Engineer: The target is the tellurite resistance protein TerB from Prevotellaceae.

Target sequence: MEKIIQVVRLMAKTGLFFASVDGIYQERERQYINDYVSGIEQIGDITPELKGEVYGTLNRKFTLDEIISDTRNLLDGFHEMERLSILKGIRSFITKVMNADGHVHPLEHENYKLWKLAFGLQ

Starting minibinder: NPADDAGLPPDEREDRAVDRAYPEYNQLSTRELIARLRALKKAPPSLETRVAIQASYLVLFERAYMRMMRGEPPFSAADQ

Modelled complex:
């Protein structure tokens, strides 16, 4: 799978993680299972509800530390300028997700601070 | 308003440039954005290149996220 697509899939999972404190998105959070879900999609005709159930079940295994580790491993294949640009894009995206309904839960804000610290971002 | 940015720190100027560019990138298809990112791997380092990479990824992240919120895969077969 092309690295650009892998980055985008991982960041959609990261968005679900940062939105998950609201409770609505944890059933759809799914990034560590991207390769597994891709295999299910190739079998065909999996319903949105079944995809949501699979993601929700497996999402309970994702932590901030796993998100950070997966991000580091994936970005290791990019040169420095592109890596930093991707990370800044991720930072902007996390901010948009956390602010989507006009308020940020304190746990989301703490996770965001820890995520930024892990990548040396402000 | 690029002129309004003149007194800002470099990182903030870049963030503002990404915000200004975002609507134009959001008009491109997912397939076009991926093709643009492939081409940008070879582009010279510049503010324009960094903005293009950031805006393209930001649009792609949002699209994949919104699909997943609806219980859909982050990409369709046509996107790849």
């Amino acid at each position: 799978m092309e690295k650009i697509i892998q980055v985008v899939r991982l960041m959609a999972k990261t968005g679900l993680f940062f939105a998950s404190v609201d409770g609505i998105y944890q059933e759809r959070e799914r990034q560590y299972i991207n390769d597994y879900v891709s295999g299910i999609e190739q079998i065909g005709d999996i319903t949105p509800e079944l995809k949501g159930e699979v993601y929700g079940t497996l999402n309970r295994k994702f932590t901030l530390d796993e998100i950070i580790s997966d991000t580091r491993n994936l970005l290791d294949g990019f040169h420095e300028m592109e890596r930093l640009s991707i990370l800044k894009g991720i930072r902007s995206f996390i901010t948009k997700v956390m602010n989507a309904d006009g308020h940020v839960h304190p746990l989301e804000h703490e996770n965001y601070k820890l995520w930024k610290l892990a990548f040396g971002l402000q | 308003n690029p002129a309004d940015d003149a007194g800002l720190p470099p990182d903030e100027r870049e963030d503002r440039a990404v915000d200004r560019a975002y609507p134009e990138y959001n008009q491109l298809s997912t397939r076009e954005l991926i093709a643009r990112l492939r081409a940008l791997k070879k582009a010279p380092p510049s503010l324009e290149t960094r903005v293009a990479i950031q805006a393209s990824y930001l649009v792609l992240f949002e699209r994949a996220y919104m699909r997943m919120m609806r219980g859909e895969p982050p990409f369709s077969a046509a996107d790849q």

All structures and binding changes here are computed predictions, not laboratory measurements.

The first mutant is L60W. Binder L60, in helix 4, rests against target V8. Is that beneficial, detrimental or neutral?

Analyst: Strongly detrimental to predicted binding, so the starting design remains the lead. No reliable binding pose emerges. Tryptophan is probably too bulky for the space beside target V8.

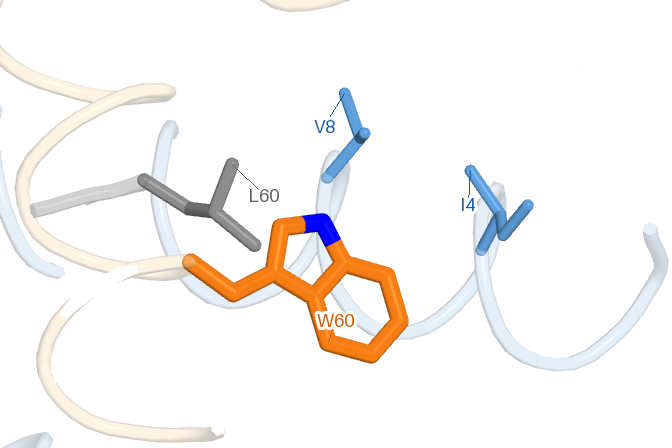
Binder L60W near target I4 and V8, with the old side chain gray, the new one orange and target residues blue. In every panel, a dashed line is a polar contact in that particular model; only those that persist from model to model count as bonds in the text.

Engineer: Binder Y22 grazes target K96, R38 forms a salt bridge with target E2, R50 meets target M81, and P74 meets target R9. Does Y22D/R38K/R50K/P74A stick better?

Analyst: No, predicted binding is worse. Binder D22 and K50 keep the old contacts, but K38 only brushes target I4, and A74 has no stable partner. The lost salt bridge and loop packing could each contribute.

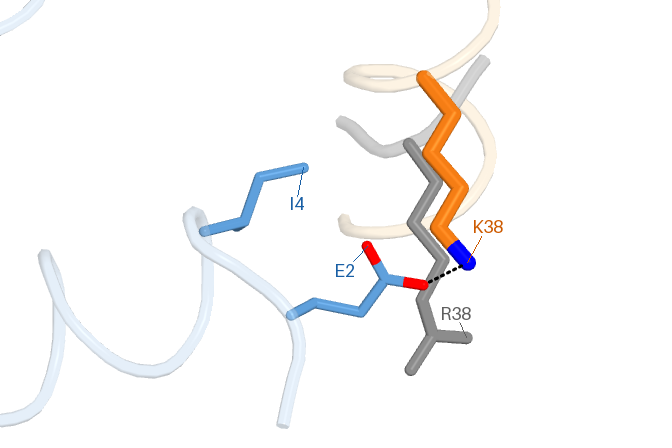
Binder R38K with target E2 and I4.

Engineer: Binder M68 lies against target A12. What would you expect from M68D?

Analyst: Expect much weaker binding. The binder is no longer placed with confidence, likely because pressing a carboxylate against a nonpolar surface strips away its water without compensation.

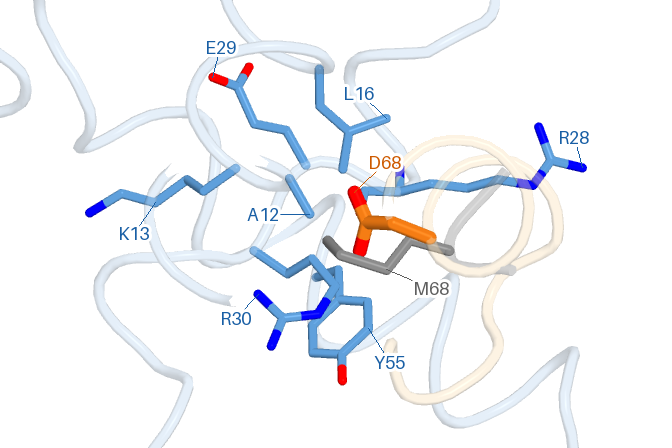
Binder M68D, overlaid on the earlier pose, with target residues including A12, K13 and L16.

Engineer: Binder K41, in helix 3, touches target I4 and E82. Verdict on K41Q?

Analyst: Neutral in the prediction, so K41 stays. Glutamine keeps contact with target E82 and loses target I4, suggesting that the positive charge is dispensable here.

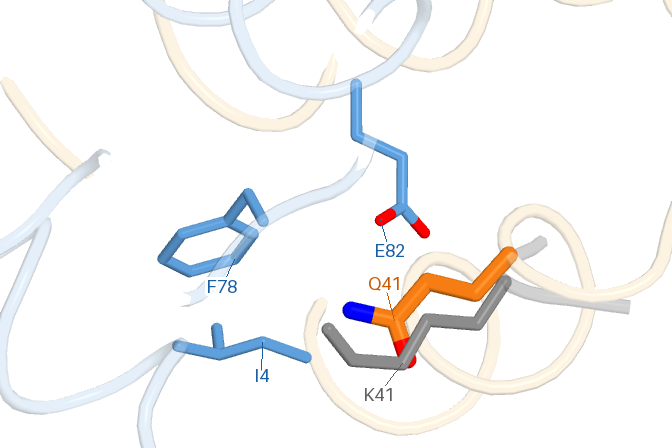
Binder K41Q with target I4, F78 and E82.

Engineer: Binder D11 pairs with target K88, and L60 meets target V8. Binder F61 sits among target V7, V8, M11, G89, I90 and F93, while Y65 covers target G15, L16, F93 and V97. Which label fits D11Y/L60Y/F61W/Y65F?

Analyst: Strongly detrimental, as modelled, with no dependable pose. Larger rings at binder 60 and 61 may crowd the core, and D11Y removes a charge pair, but the effects cannot be separated.

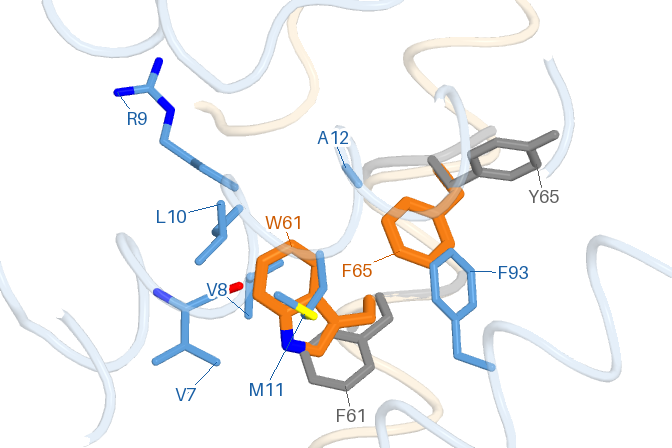
Binder Y65F and F61W, overlaid on the earlier pose, with target residues including V8, M11 and F93.

Engineer: Binder L58 contacts target S92, F93 and K96, and Y65 covers the patch around target G15. Binder M69 skims target L16, and Q80 meets target I5. Does L58N/Y65L/M69Q/Q80N improve binding?

Analyst: No, predicted binding weakens, and the pose shifts. Binder N58 loses steady contact, L65 meets target M11 and F93, and Q69 and N80 only graze target Y32 and M1, respectively. Binder D11 and E14 lose their salt bridges, while D15 switches from target R91 to K88. Binder I34 gains target M1, and Q54 hydrogen-bonds to the backbone of target S85. These gains apparently cannot replace the lost packing and charge pairs.

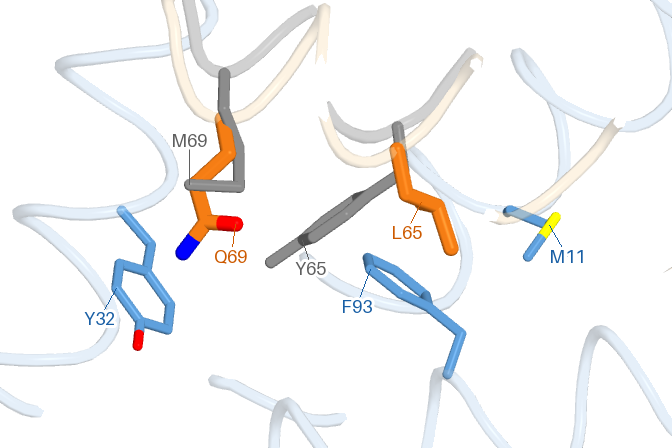
Binder Y65L and M69Q with target M11, Y32 and F93, the old binder overlaid on the new pose.

Engineer: Binder R38 pairs with target E2, Y65 and M68 cover the surface around target G15 and A12, and P73 has no lasting contact. What do you expect from R38N/Y65W/M68W/P73Y?

Analyst: Expect far weaker binding. No convincing complex forms. Tryptophans a helical turn apart may hold helix 4 off the target, though the other mutations could also matter.

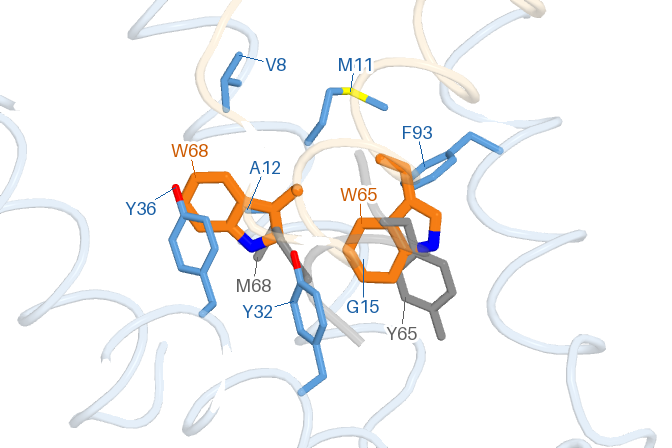
Binder Y65W and M68W with target residues including A12, G15, Y32 and F93.

Engineer: Binder M69 only brushes target L16. Verdict on M69H?

Analyst: Strongly detrimental in the prediction, leaving the pose uncertain. Such a marginal contact does not explain so large a loss.

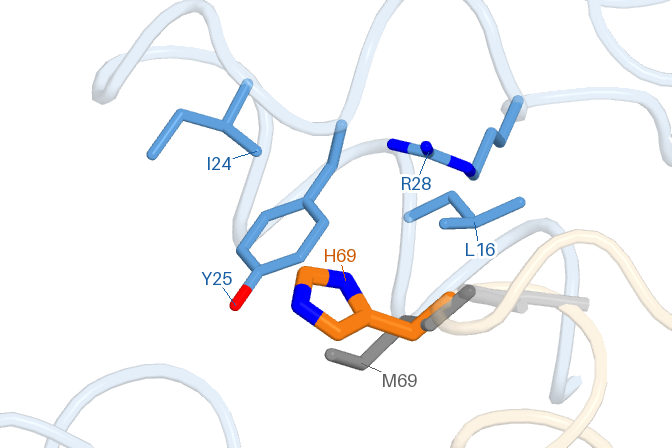
Binder M69H, overlaid on the earlier pose, with target L16, I24, Y25 and R28.

Engineer: Binder I34, in helix 3, just reaches target E2, I4 and I5. Is I34Y beneficial, detrimental or neutral?

Analyst: Strongly beneficial to predicted binding, and this mutant becomes the current lead. Tyrosine settles against target I4, I5 and V8, so its longer reach probably helps in this background. Elsewhere, binder M68 gains target Y32, P74 gains target D35, and Y65 loses target L16.

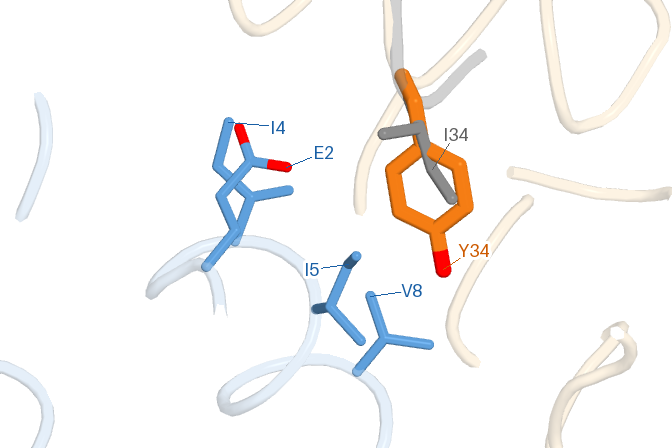
Binder I34Y with target E2, I4, I5 and V8.

Engineer: Binder F75, in the loop after helix 4, lies across target I5, V8 and R9. Does F75L make the current lead stick better?

Analyst: No, modelled binding is far worse, without a trustworthy pose. The smaller side chain may cover this patch less well, at least in this lead.

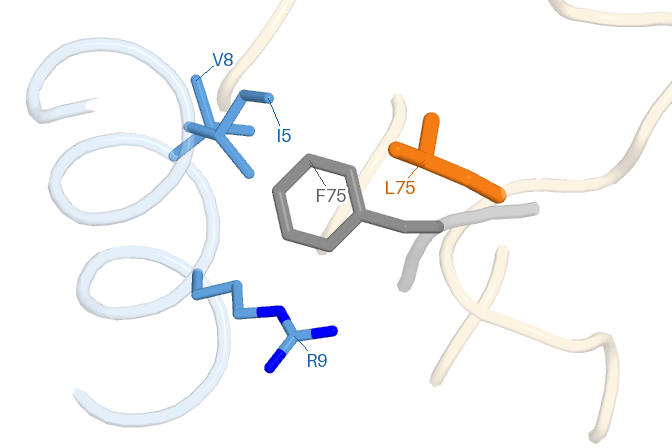
Binder F75L, overlaid on the earlier pose, with target I5, V8 and R9.

Engineer: Binder M66, in helix 4, makes no persistent target contact. What would M66R do?

Analyst: Expect much weaker binding. Arginine finds no steady partner either, and binder P74 loses target D35. The contacts offer little explanation for a drop this large.

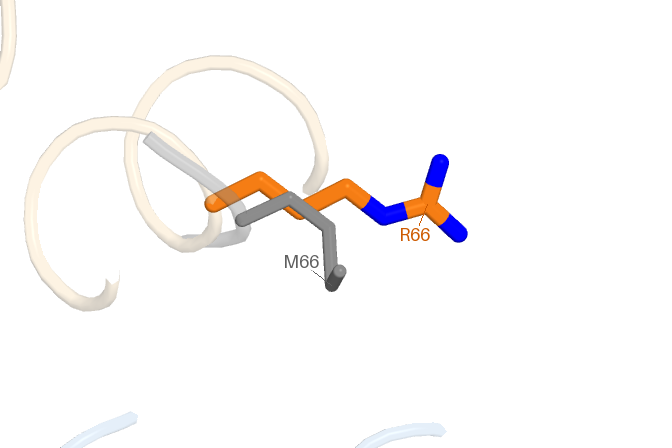
Binder M66R, with no target residue close enough to draw.

Engineer: Binder D15 pairs with target R91, and Y34 touches target I4, I5 and V8. Binder Y65 covers target G15, F93 and V97, and F75 meets target I5, V8 and R9. Verdict on D15E/Y34I/Y65F/F75L?

Analyst: Beneficial, as predicted. This becomes the current lead, with the original isoleucine back at 34. Binder E15 has no stable contact, I34 rests on target I5, F65 keeps the tyrosine's partners, and L75 holds target I5 and V8. Binder P74 loses target D35.

Dropping the hydroxyl at 65 may suit that nonpolar patch, but no mutant isolates it. F75L alone is predicted to be very harmful, and Y34I undoes a large gain, so these positions seem to depend on the surrounding sequence.

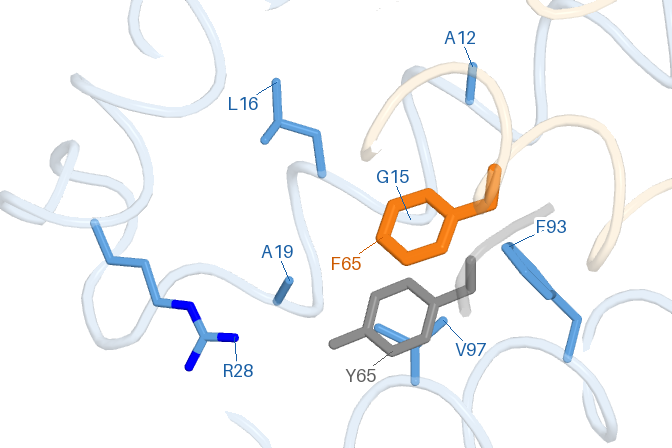
Binder Y65F with target residues including G15, F93 and V97.

Engineer: Binder E14 pairs with target K88, and K41 now bridges to target E82 while touching target I4. Binder Y57 nestles against target I4, V7 and I86, and L75 against target I5 and V8. Which label fits E14Q/K41P/Y57D/L75V?

Analyst: Strongly detrimental to computed binding, with no credible pose. Y57D puts charge into a hydrophobic site, and proline may distort helix 3. Both are plausible causes, though neither is isolated.

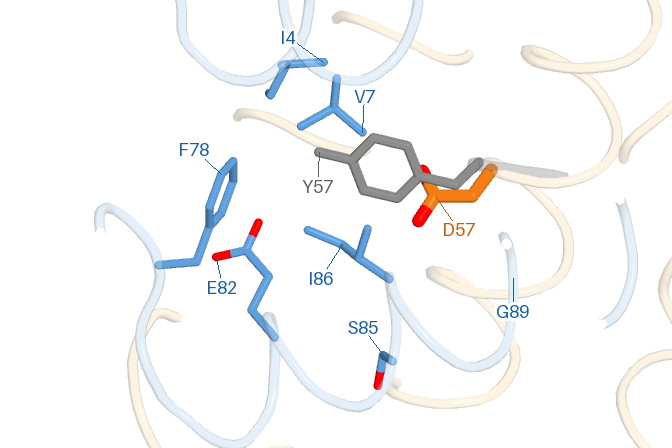
Binder Y57D, overlaid on the earlier pose, with target residues including I4, V7 and I86.

Engineer: Binder F65 sits on target G15, F93 and V97. Does F65M tighten binding?

Analyst: No, predicted binding is worse, so F65 stays. Methionine keeps those partners and adds target A12 and L16. Binder Y57 gains target V8 and P74 gains target R9, while M68 loses target Y32. Touching more residues need not mean fitting better: a rigid ring may suit target F93 more than a flexible chain does.

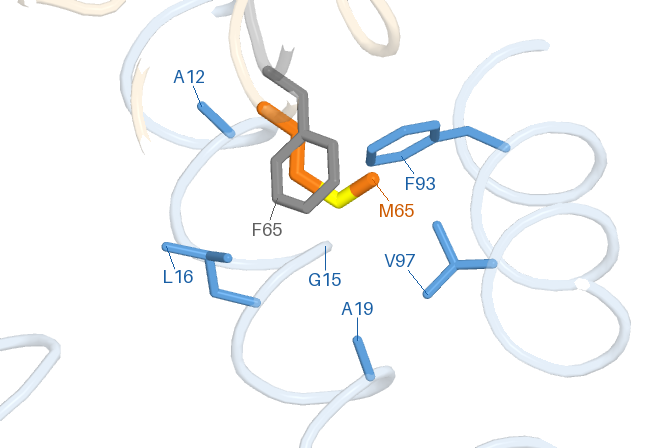
Binder F65M with target A12, G15, L16, A19, F93 and V97.

Engineer: Binder E14 pairs with target K88, and L60 touches target V8. Binder E62 lies along target F93 and K96, forming a salt bridge with the latter, while E72 has no steady partner. Your expectation for E14L/L60I/E62D/E72T?

Analyst: Expect far weaker binding. The placement becomes unreliable. E14L removes a charge pair, aspartate may be too short to reach target K96, and isoleucine's branching may fit poorly. Any of these could contribute.

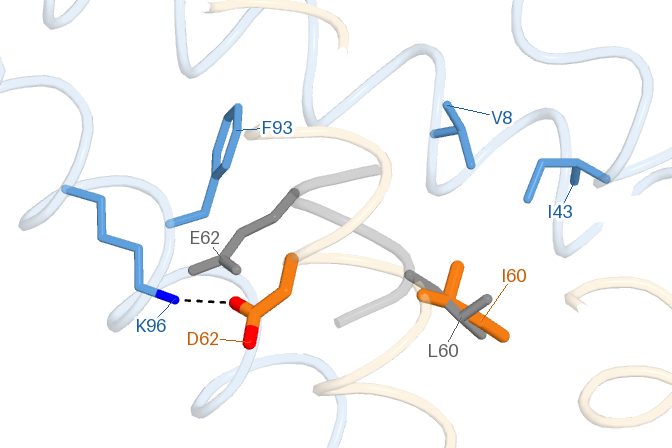
Binder E62D and L60I with target V8, I43, F93 and K96.

Engineer: Binder I34 touches target I5, K41 meets target I4 and E82, and L58 contacts target S92, F93 and K96. Binder M69 now lacks a stable contact. Verdict on I34W/K41L/L58I/M69L?

Analyst: Strongly detrimental in the prediction, with no well-defined complex. Tryptophan may exceed the room that tyrosine could use at 34, or isoleucine may disturb packing at 58, but the cause is unresolved.

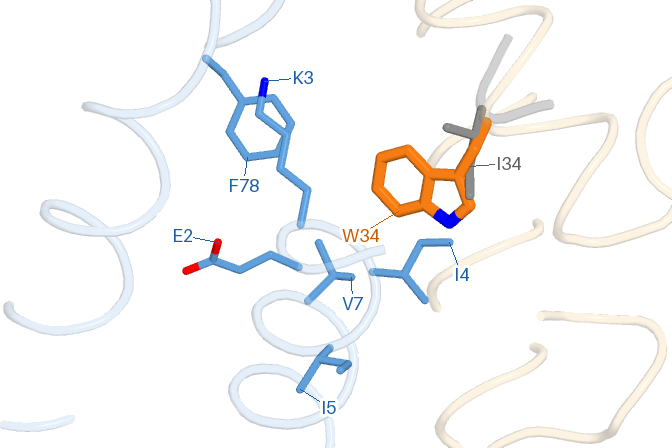
Binder I34W with target residues including E2, I4 and I5.

Engineer: Which design is best overall?

Analyst: The starting design with D15E/Y65F/F75L, whose predicted binding is far better than the original's, with a confidently modelled interface.

Final sequence: NPADDAGLPPDEREERAVDRAYPEYNQLSTRELIARLRALKKAPPSLETRVAIQASYLVLFERAFMRMMRGEPPLSAADQ

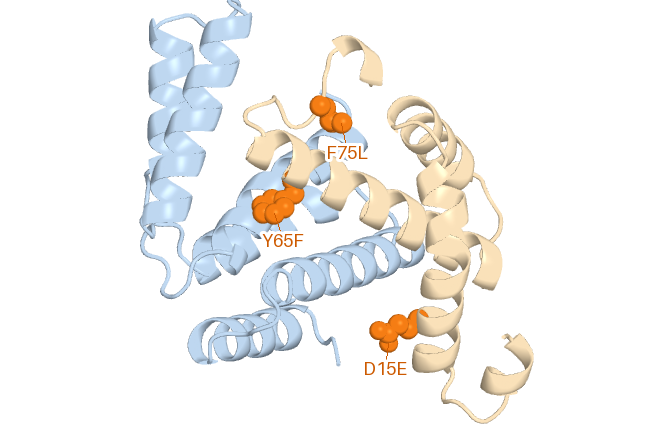
The final complex, with the target pale blue, the binder pale orange and side chains that differ from the start as orange spheres.

Engineer: What does this target want from a binder?

Analyst: The predictions favor a closely fitted hydrophobic face on helix 4. Binder Y57 covers target I4, V7 and I86, F61 sits between the target helices bearing M11 and F93, and F65 covers target G15, F93 and V97. At 65, phenylalanine does better than methionine. Binder L58, L60 and M68 supply medium-sized nonpolar side chains alongside, while I34, L37 and L75 cover the patch at target I4, I5 and V8. The best choices at 34 and 75 depend on the other mutations.

Around that core, the favored design matches charges: binder D11 and E14 with target K88, E62 with target K96, and R38 with target E2. The charge at binder 41 appears optional.

The predictions argue against extra bulk at binder 60, an acid at 68 and, less certainly, an acid at 57 or tryptophan elsewhere in the core. They also disfavor M66R and M69H, so little target contact does not make a position safe to change.